The target was a DUF2795 domain-containing protein from Pseudomonadota.

Target sequence: MSQHPAHSQDQRHEDEPRMDEVAQALKGAEYPMGKEKLIALAQRNGANGEVLALLQKMRDHKYDSDAAVLREASRAE

Starting minibinder sequence: SAEELERRYRELFPNPSPAEEELGRRMLDVFREAEARLAGSPEIRGISSEEFLALAIDELEEYKRRKEAGEDEERAARSAYYTFLMLYYFYVRN

The structures and outcomes described here were computed from a structural model and, though plausible, have not been checked by experiment.

## Round 1: S79R and M86R

Substituting S79R and M86R in the binder's fourth helix was predicted to weaken binding. S79 had hydrogen-bonded to target S74, while M86 had rested against target M19, V22, L70 and S74. The variant could not be placed reliably. A charge in that largely nonpolar patch was a plausible cause, although the two substitutions were not separated.

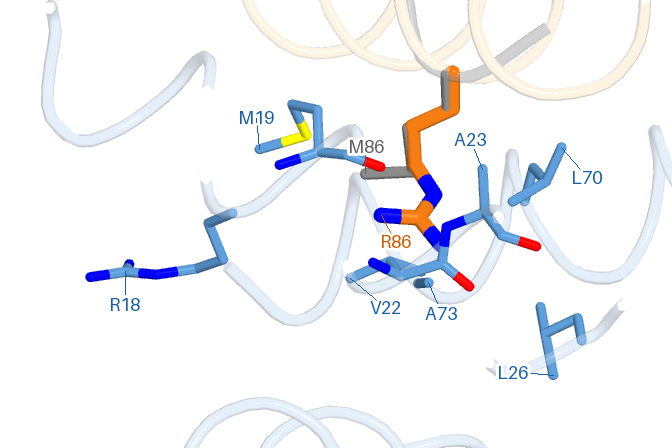
M86R, overlaid on the earlier pose near target M19, V22 and L70, with the old side chain gray, the new one orange and target residues blue. Dashes in these pictures mark polar contacts in a single prediction; some don't hold up in repeat predictions, and the text doesn't count them.

## Round 2: M86W

On its own, M86W ranked worse than the starting design and gave no dependable binding geometry. Tryptophan is hydrophobic but broad and rigid, so the patch around target M19 and L70 probably suited the slender, flexible methionine for its shape as well as its nonpolar character.

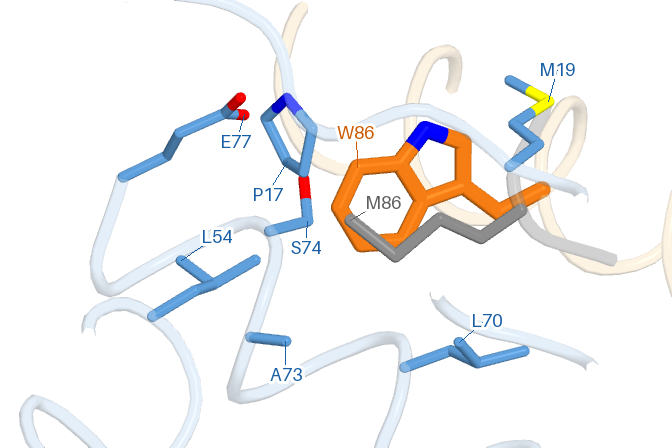
M86W among target M19, L70, A73 and S74.

## Round 3: Y89R

With Y89R in helix 4, the design was predicted to bind worse. The tyrosine had hydrogen-bonded to target E16 and lain against E16, M19 and D20. Arginine might seem a match for the acidic residues, but no reliable complex emerged, suggesting that the ring's packing mattered more than complementary charge.

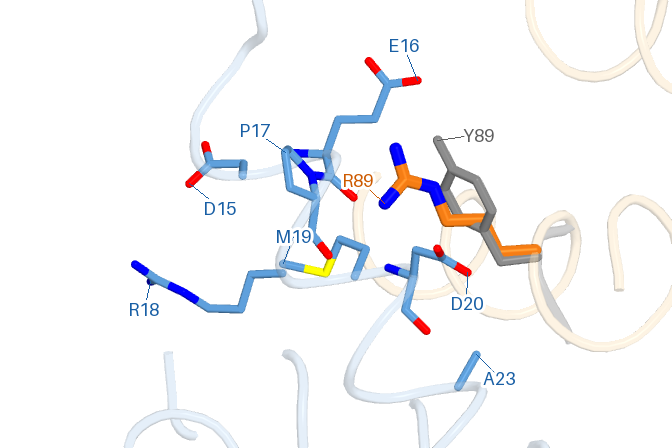
Y89R, overlaid on the earlier pose beside target E16, M19 and D20.

## Round 4: M86R and Y89R

Combining M86R with Y89R also ranked worse, leaving the starting sequence as the working design. Both original side chains had touched target M19. The new arrangement was uncertain, but surrounding that methionine with charges probably removed favorable nonpolar contact.

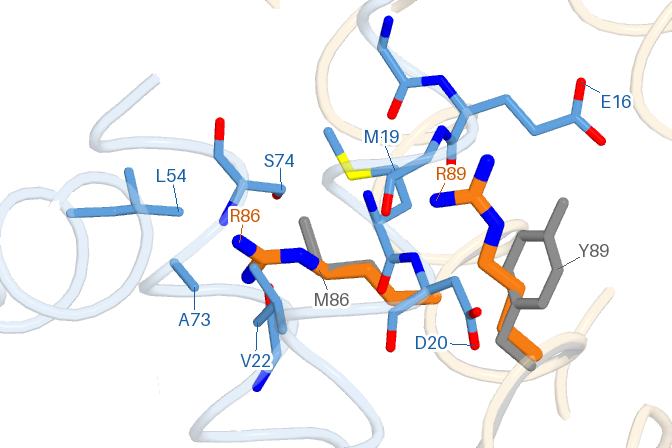
M86R and Y89R, overlaid on the earlier pose around target E16, M19, D20 and L70.

## Round 5: R75A

The helix 4 substitution R75A left the ranking about the same and was not kept. Binder R75 had only grazed the target's own R75, and alanine made no lasting contact. Elsewhere, binder Y82 lost its hydrogen bond to target D15, and binder R65 approached the like-charged target R71. In this pose, the long side chain at position 75 appeared dispensable.

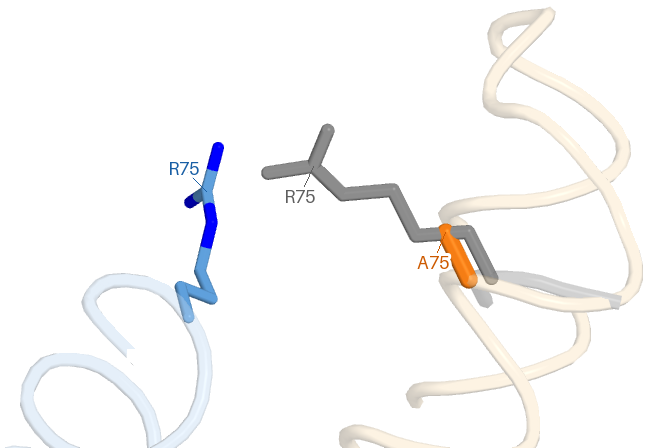
Binder substitution R75A opposite target R75.

## Round 6: S79D and L85V

Together, S79D and L85V in helix 4 were predicted to strengthen binding, and both entered the working design. Where serine had hydrogen-bonded to target S74, aspartate lay against target S74 and R75. The smaller valine preserved leucine's contact with target M19. Meanwhile, binder Y89 lost its hydrogen bond and packing with target E16, and binder R65 came near target R71.

A negative charge may have suited the neighborhood of target R75, but no salt bridge was seen there, and neither substitution could be credited alone.

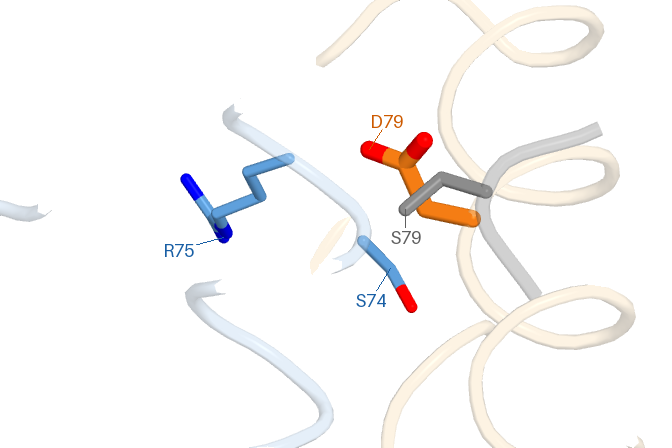
S79D beside target S74 and R75.

## Round 7: F90L

F90L, near the end of helix 4, ranked far better and was carried forward. Phenylalanine had touched target A23, L26, K27, D66 and L70. Leucine retained A23, K27 and D66, and the binder shifted on the target. The lost contacts did not themselves explain the gain; perhaps the smaller nonpolar side chain let the whole helix seat more comfortably.

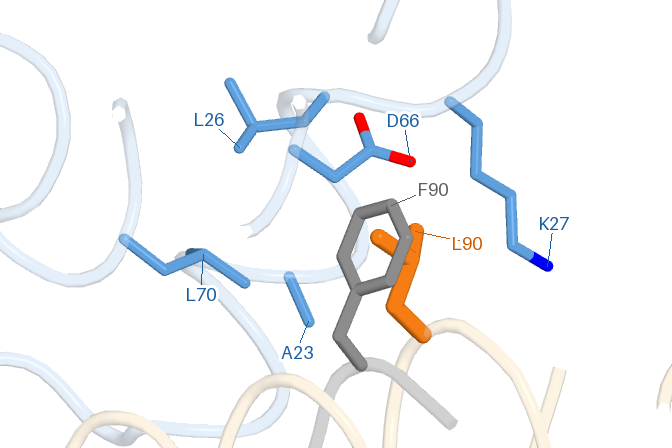
F90L with target A23, L26, K27, D66 and L70.

## Round 8: R75W

R75W was predicted to weaken binding greatly. In the working design, binder R75 now donated a hydrogen bond to the backbone of target R75, whereas the tryptophan variant had no well-defined placement. Since alanine had been tolerated earlier, either the arginine had become more useful in the shifted pose or, just as plausibly, the bulky ring was hard to accommodate.

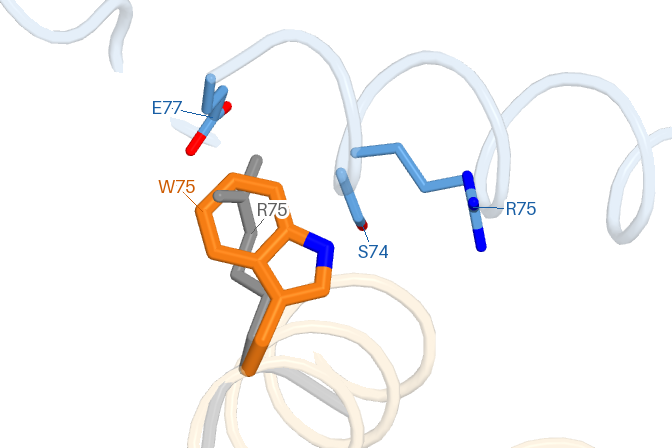
Binder substitution R75W, overlaid on the earlier pose near target S74, R75 and E77.

## Round 9: R26Y and D58W

The pairing of R26Y in helix 2 with D58W in helix 3 ranked far worse. Binder R26 had made no persistent target contact, and D58 had only brushed target R71. Exchanging these charges for aromatic rings left the complex uncertain, and such sparse contacts did not explain the size of the loss.

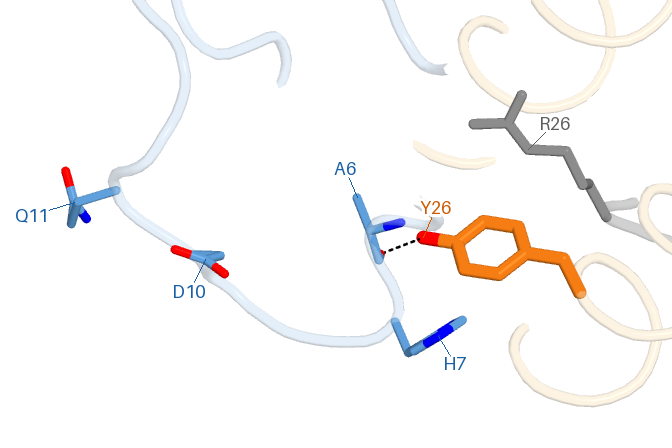
R26Y near target A6, H7, D10 and Q11.

## Round 10: Y81P

The Y81P variant was predicted to bind far worse. Y81 had no regular partner on the target, yet its replacement left the binder without a reliable pose. Proline lacks the backbone amide hydrogen needed within a helix, so it probably distorted helix 4, which carried most of the interface.

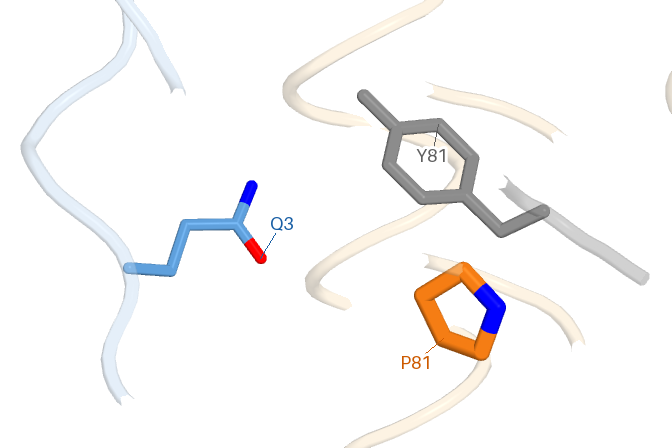
Y81P with target Q3.

## Round 11: Y89K

Introducing Y89K made the design rank far worse. The tyrosine had still covered target M19 and D20, while lysine's contacts could not be established. As with arginine earlier, a flexible positive side chain appeared to be a poor replacement for the ring, even beside an aspartate.

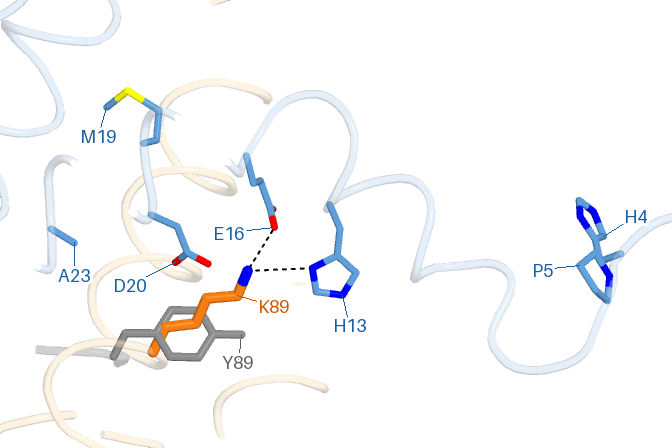
Y89K near target E16, M19, D20 and A23.

## Round 12: L90D and N94Q

L90D, together with N94Q at the binder's C-terminus, was predicted to weaken binding sharply. L90 had fitted against target A23, K27 and D66, whereas N94 had scarcely reached K27. No trustworthy pose remained. Losing nonpolar packing and placing an acid near target D66 offered a likely explanation, although N94Q could have contributed.

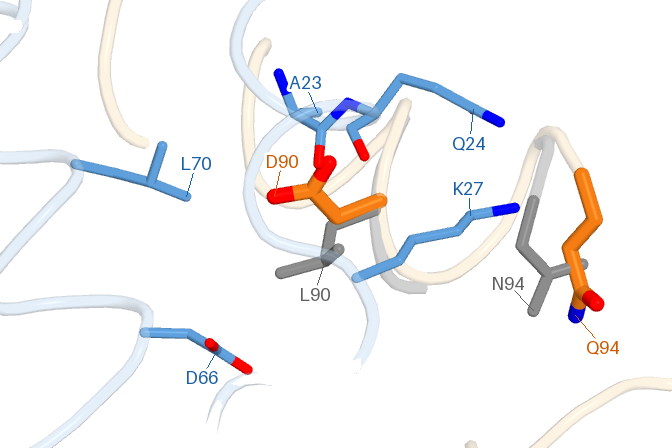
L90D and N94Q, overlaid on the earlier pose by target A23, K27 and D66.

## Round 13: Y81H

Y81H made little difference to the ranking and was not adopted. Neither tyrosine nor histidine held a steady contact with the target. This tolerance supported the inference that proline's effect at the same position had come through the backbone.

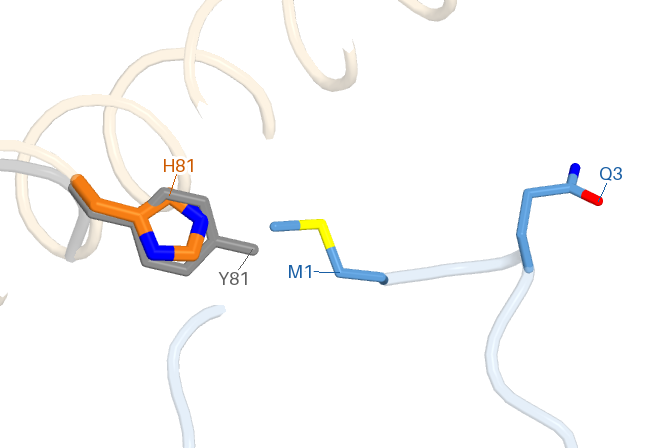
Y81H with target M1 and Q3.

## Round 14: R78D and V85L

A variant carrying R78D and V85L in helix 4 ranked far worse. Binder R78 had hydrogen-bonded to the backbone of target S74, and V85 had touched target M19; the new contacts were unresolved. Aspartate could not donate that hydrogen bond, and the restored leucine may have been too large for the shifted pose. Either could have accounted for the loss.

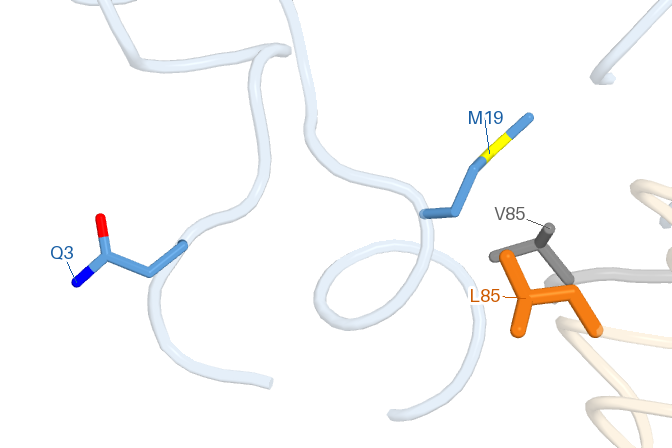
V85L with target Q3 and M19.

## Round 15: E59Q

E59Q in helix 3 was predicted to weaken binding severely. The glutamate had formed a salt bridge with target R71, and the variant found no convincing position on the target. Because glutamine keeps nearly the same size and shape, the result pointed to the negative charge as the important feature.

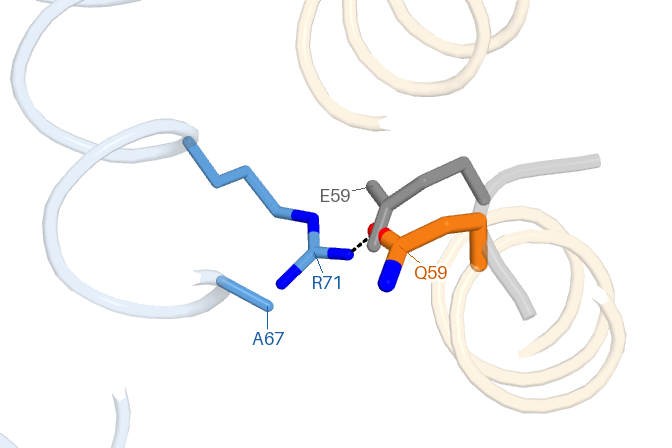
E59Q beside target A67 and R71.

## Round 16: E33S

With E33S in helix 2, predicted binding was essentially unchanged, and the working design kept its glutamate. Neither side chain engaged the target consistently, which fitted the tolerance for losing both length and charge.

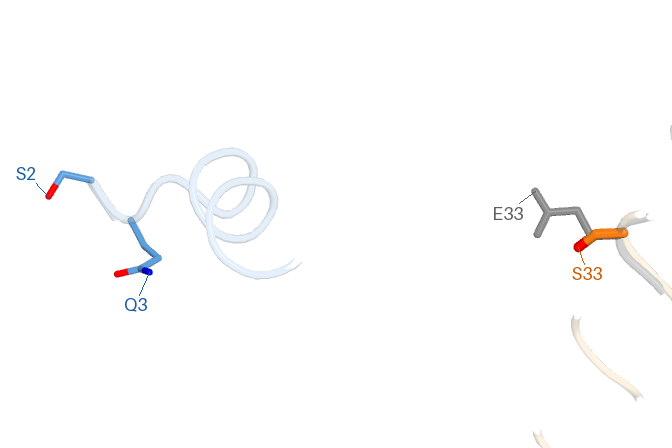
E33S with target S2 and Q3.

## Round 17: D79G and L87D

The helix 4 substitutions D79G and L87D together ranked far worse. D79 had lain against target S74 and R75, with a backbone hydrogen bond to S74, and L87 had covered target A67 and L70. The variant's placement was unreliable. Glycine may have loosened the helix, and aspartate would have been costly to bury against nonpolar residues, but their effects were not isolated.

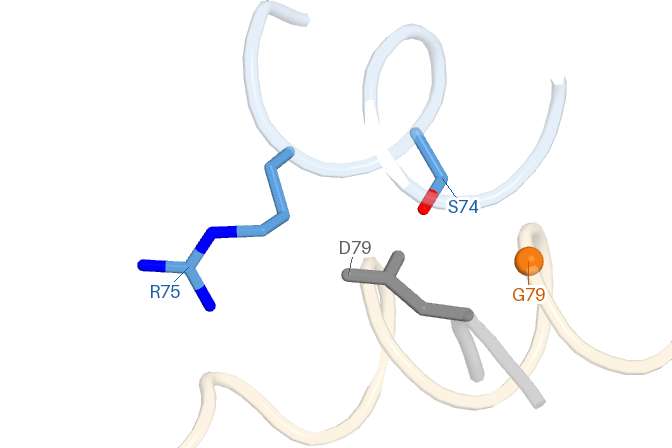
D79G beside target S74 and R75.

## Round 18: E62D and M86I

With E62D in helix 3 and M86I in helix 4, the design was predicted to bind far worse. E62 had lain along target R71 and formed a salt bridge with it, while M86 had nestled among target M19, V22, L70 and S74. Although both substitutions conserved chemical class, no clear pose survived. Aspartate may have lacked the reach, or branched isoleucine may have fitted poorly.

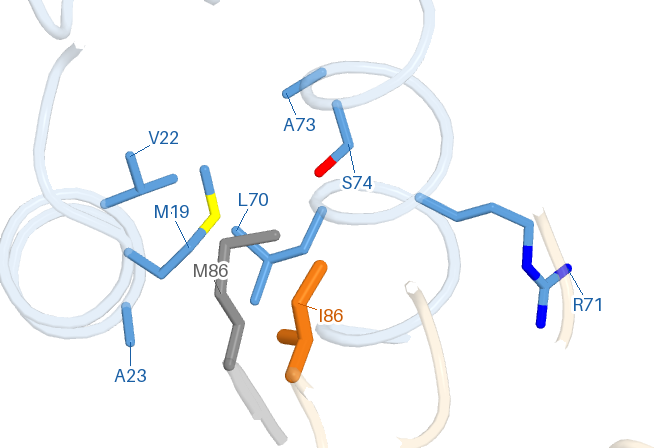
M86I among target M19, V22, L70 and S74.

## Round 19: Y82R

Y82R in helix 4 ranked better and joined the working design. Arginine preserved the tyrosine's contact with target M19 and added a salt bridge to target E77, while binder R78 lost its hydrogen bond to the backbone of target S74. The gain probably arose because arginine's hydrocarbon stem could maintain the packing while its charged tip reached a partner.

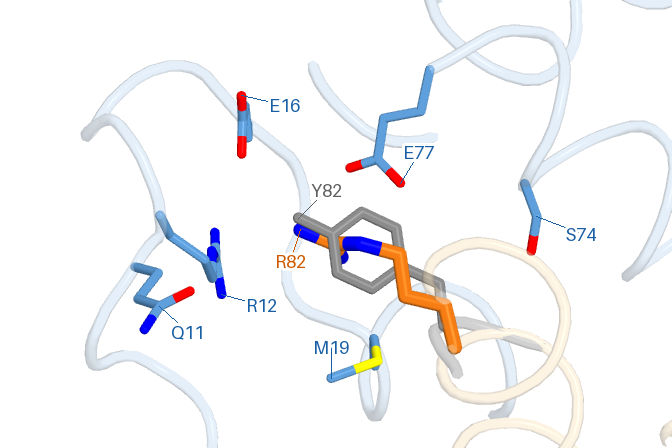
Y82R with target M19, S74 and E77.

## The resulting design

The best design carried S79D, Y82R, L85V and F90L. It ranked far better than the start, and its interface was predicted with confidence.

Final sequence: SAEELERRYRELFPNPSPAEEELGRRMLDVFREAEARLAGSPEIRGISSEEFLALAIDELEEYKRRKEAGEDEERAARDAYRTFVMLYYLYVRN

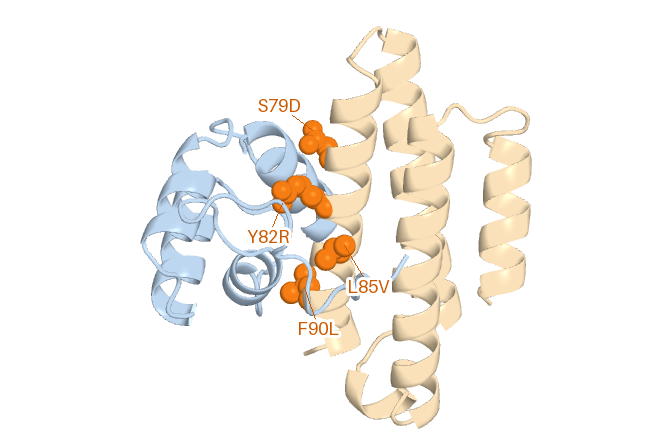
The whole final complex, with the target pale blue, the binder pale orange and side chains that differ from the start as orange spheres.

## What the target favored

The predictions favored a nonpolar face on binder helix 4, laid across target M19, V22, A23, A67 and L70. It had flexible methionine at position 86, leucine at 87, an aromatic ring at 89 and leucine in preference to phenylalanine at 90. Valine at 85 was supported only together with aspartate at 79.

Around that face, the favored polar residues each had a partner. Binder glutamates 59 and 62 paired with target R71, with the clearest evidence for the charge at 59. Binder D79 lay beside target R75, and R82 reached target E77. Binder T83 and Y91 hydrogen-bonded to target S74 and D66, respectively, but were never varied.

The predictions disfavored proline within helix 4, tryptophan at binder positions 75 or 86, a positive side chain at 89 and loss of the charge at 59. Charges at 86, 87 or 90 also looked best avoided, although these were tried only alongside other substitutions.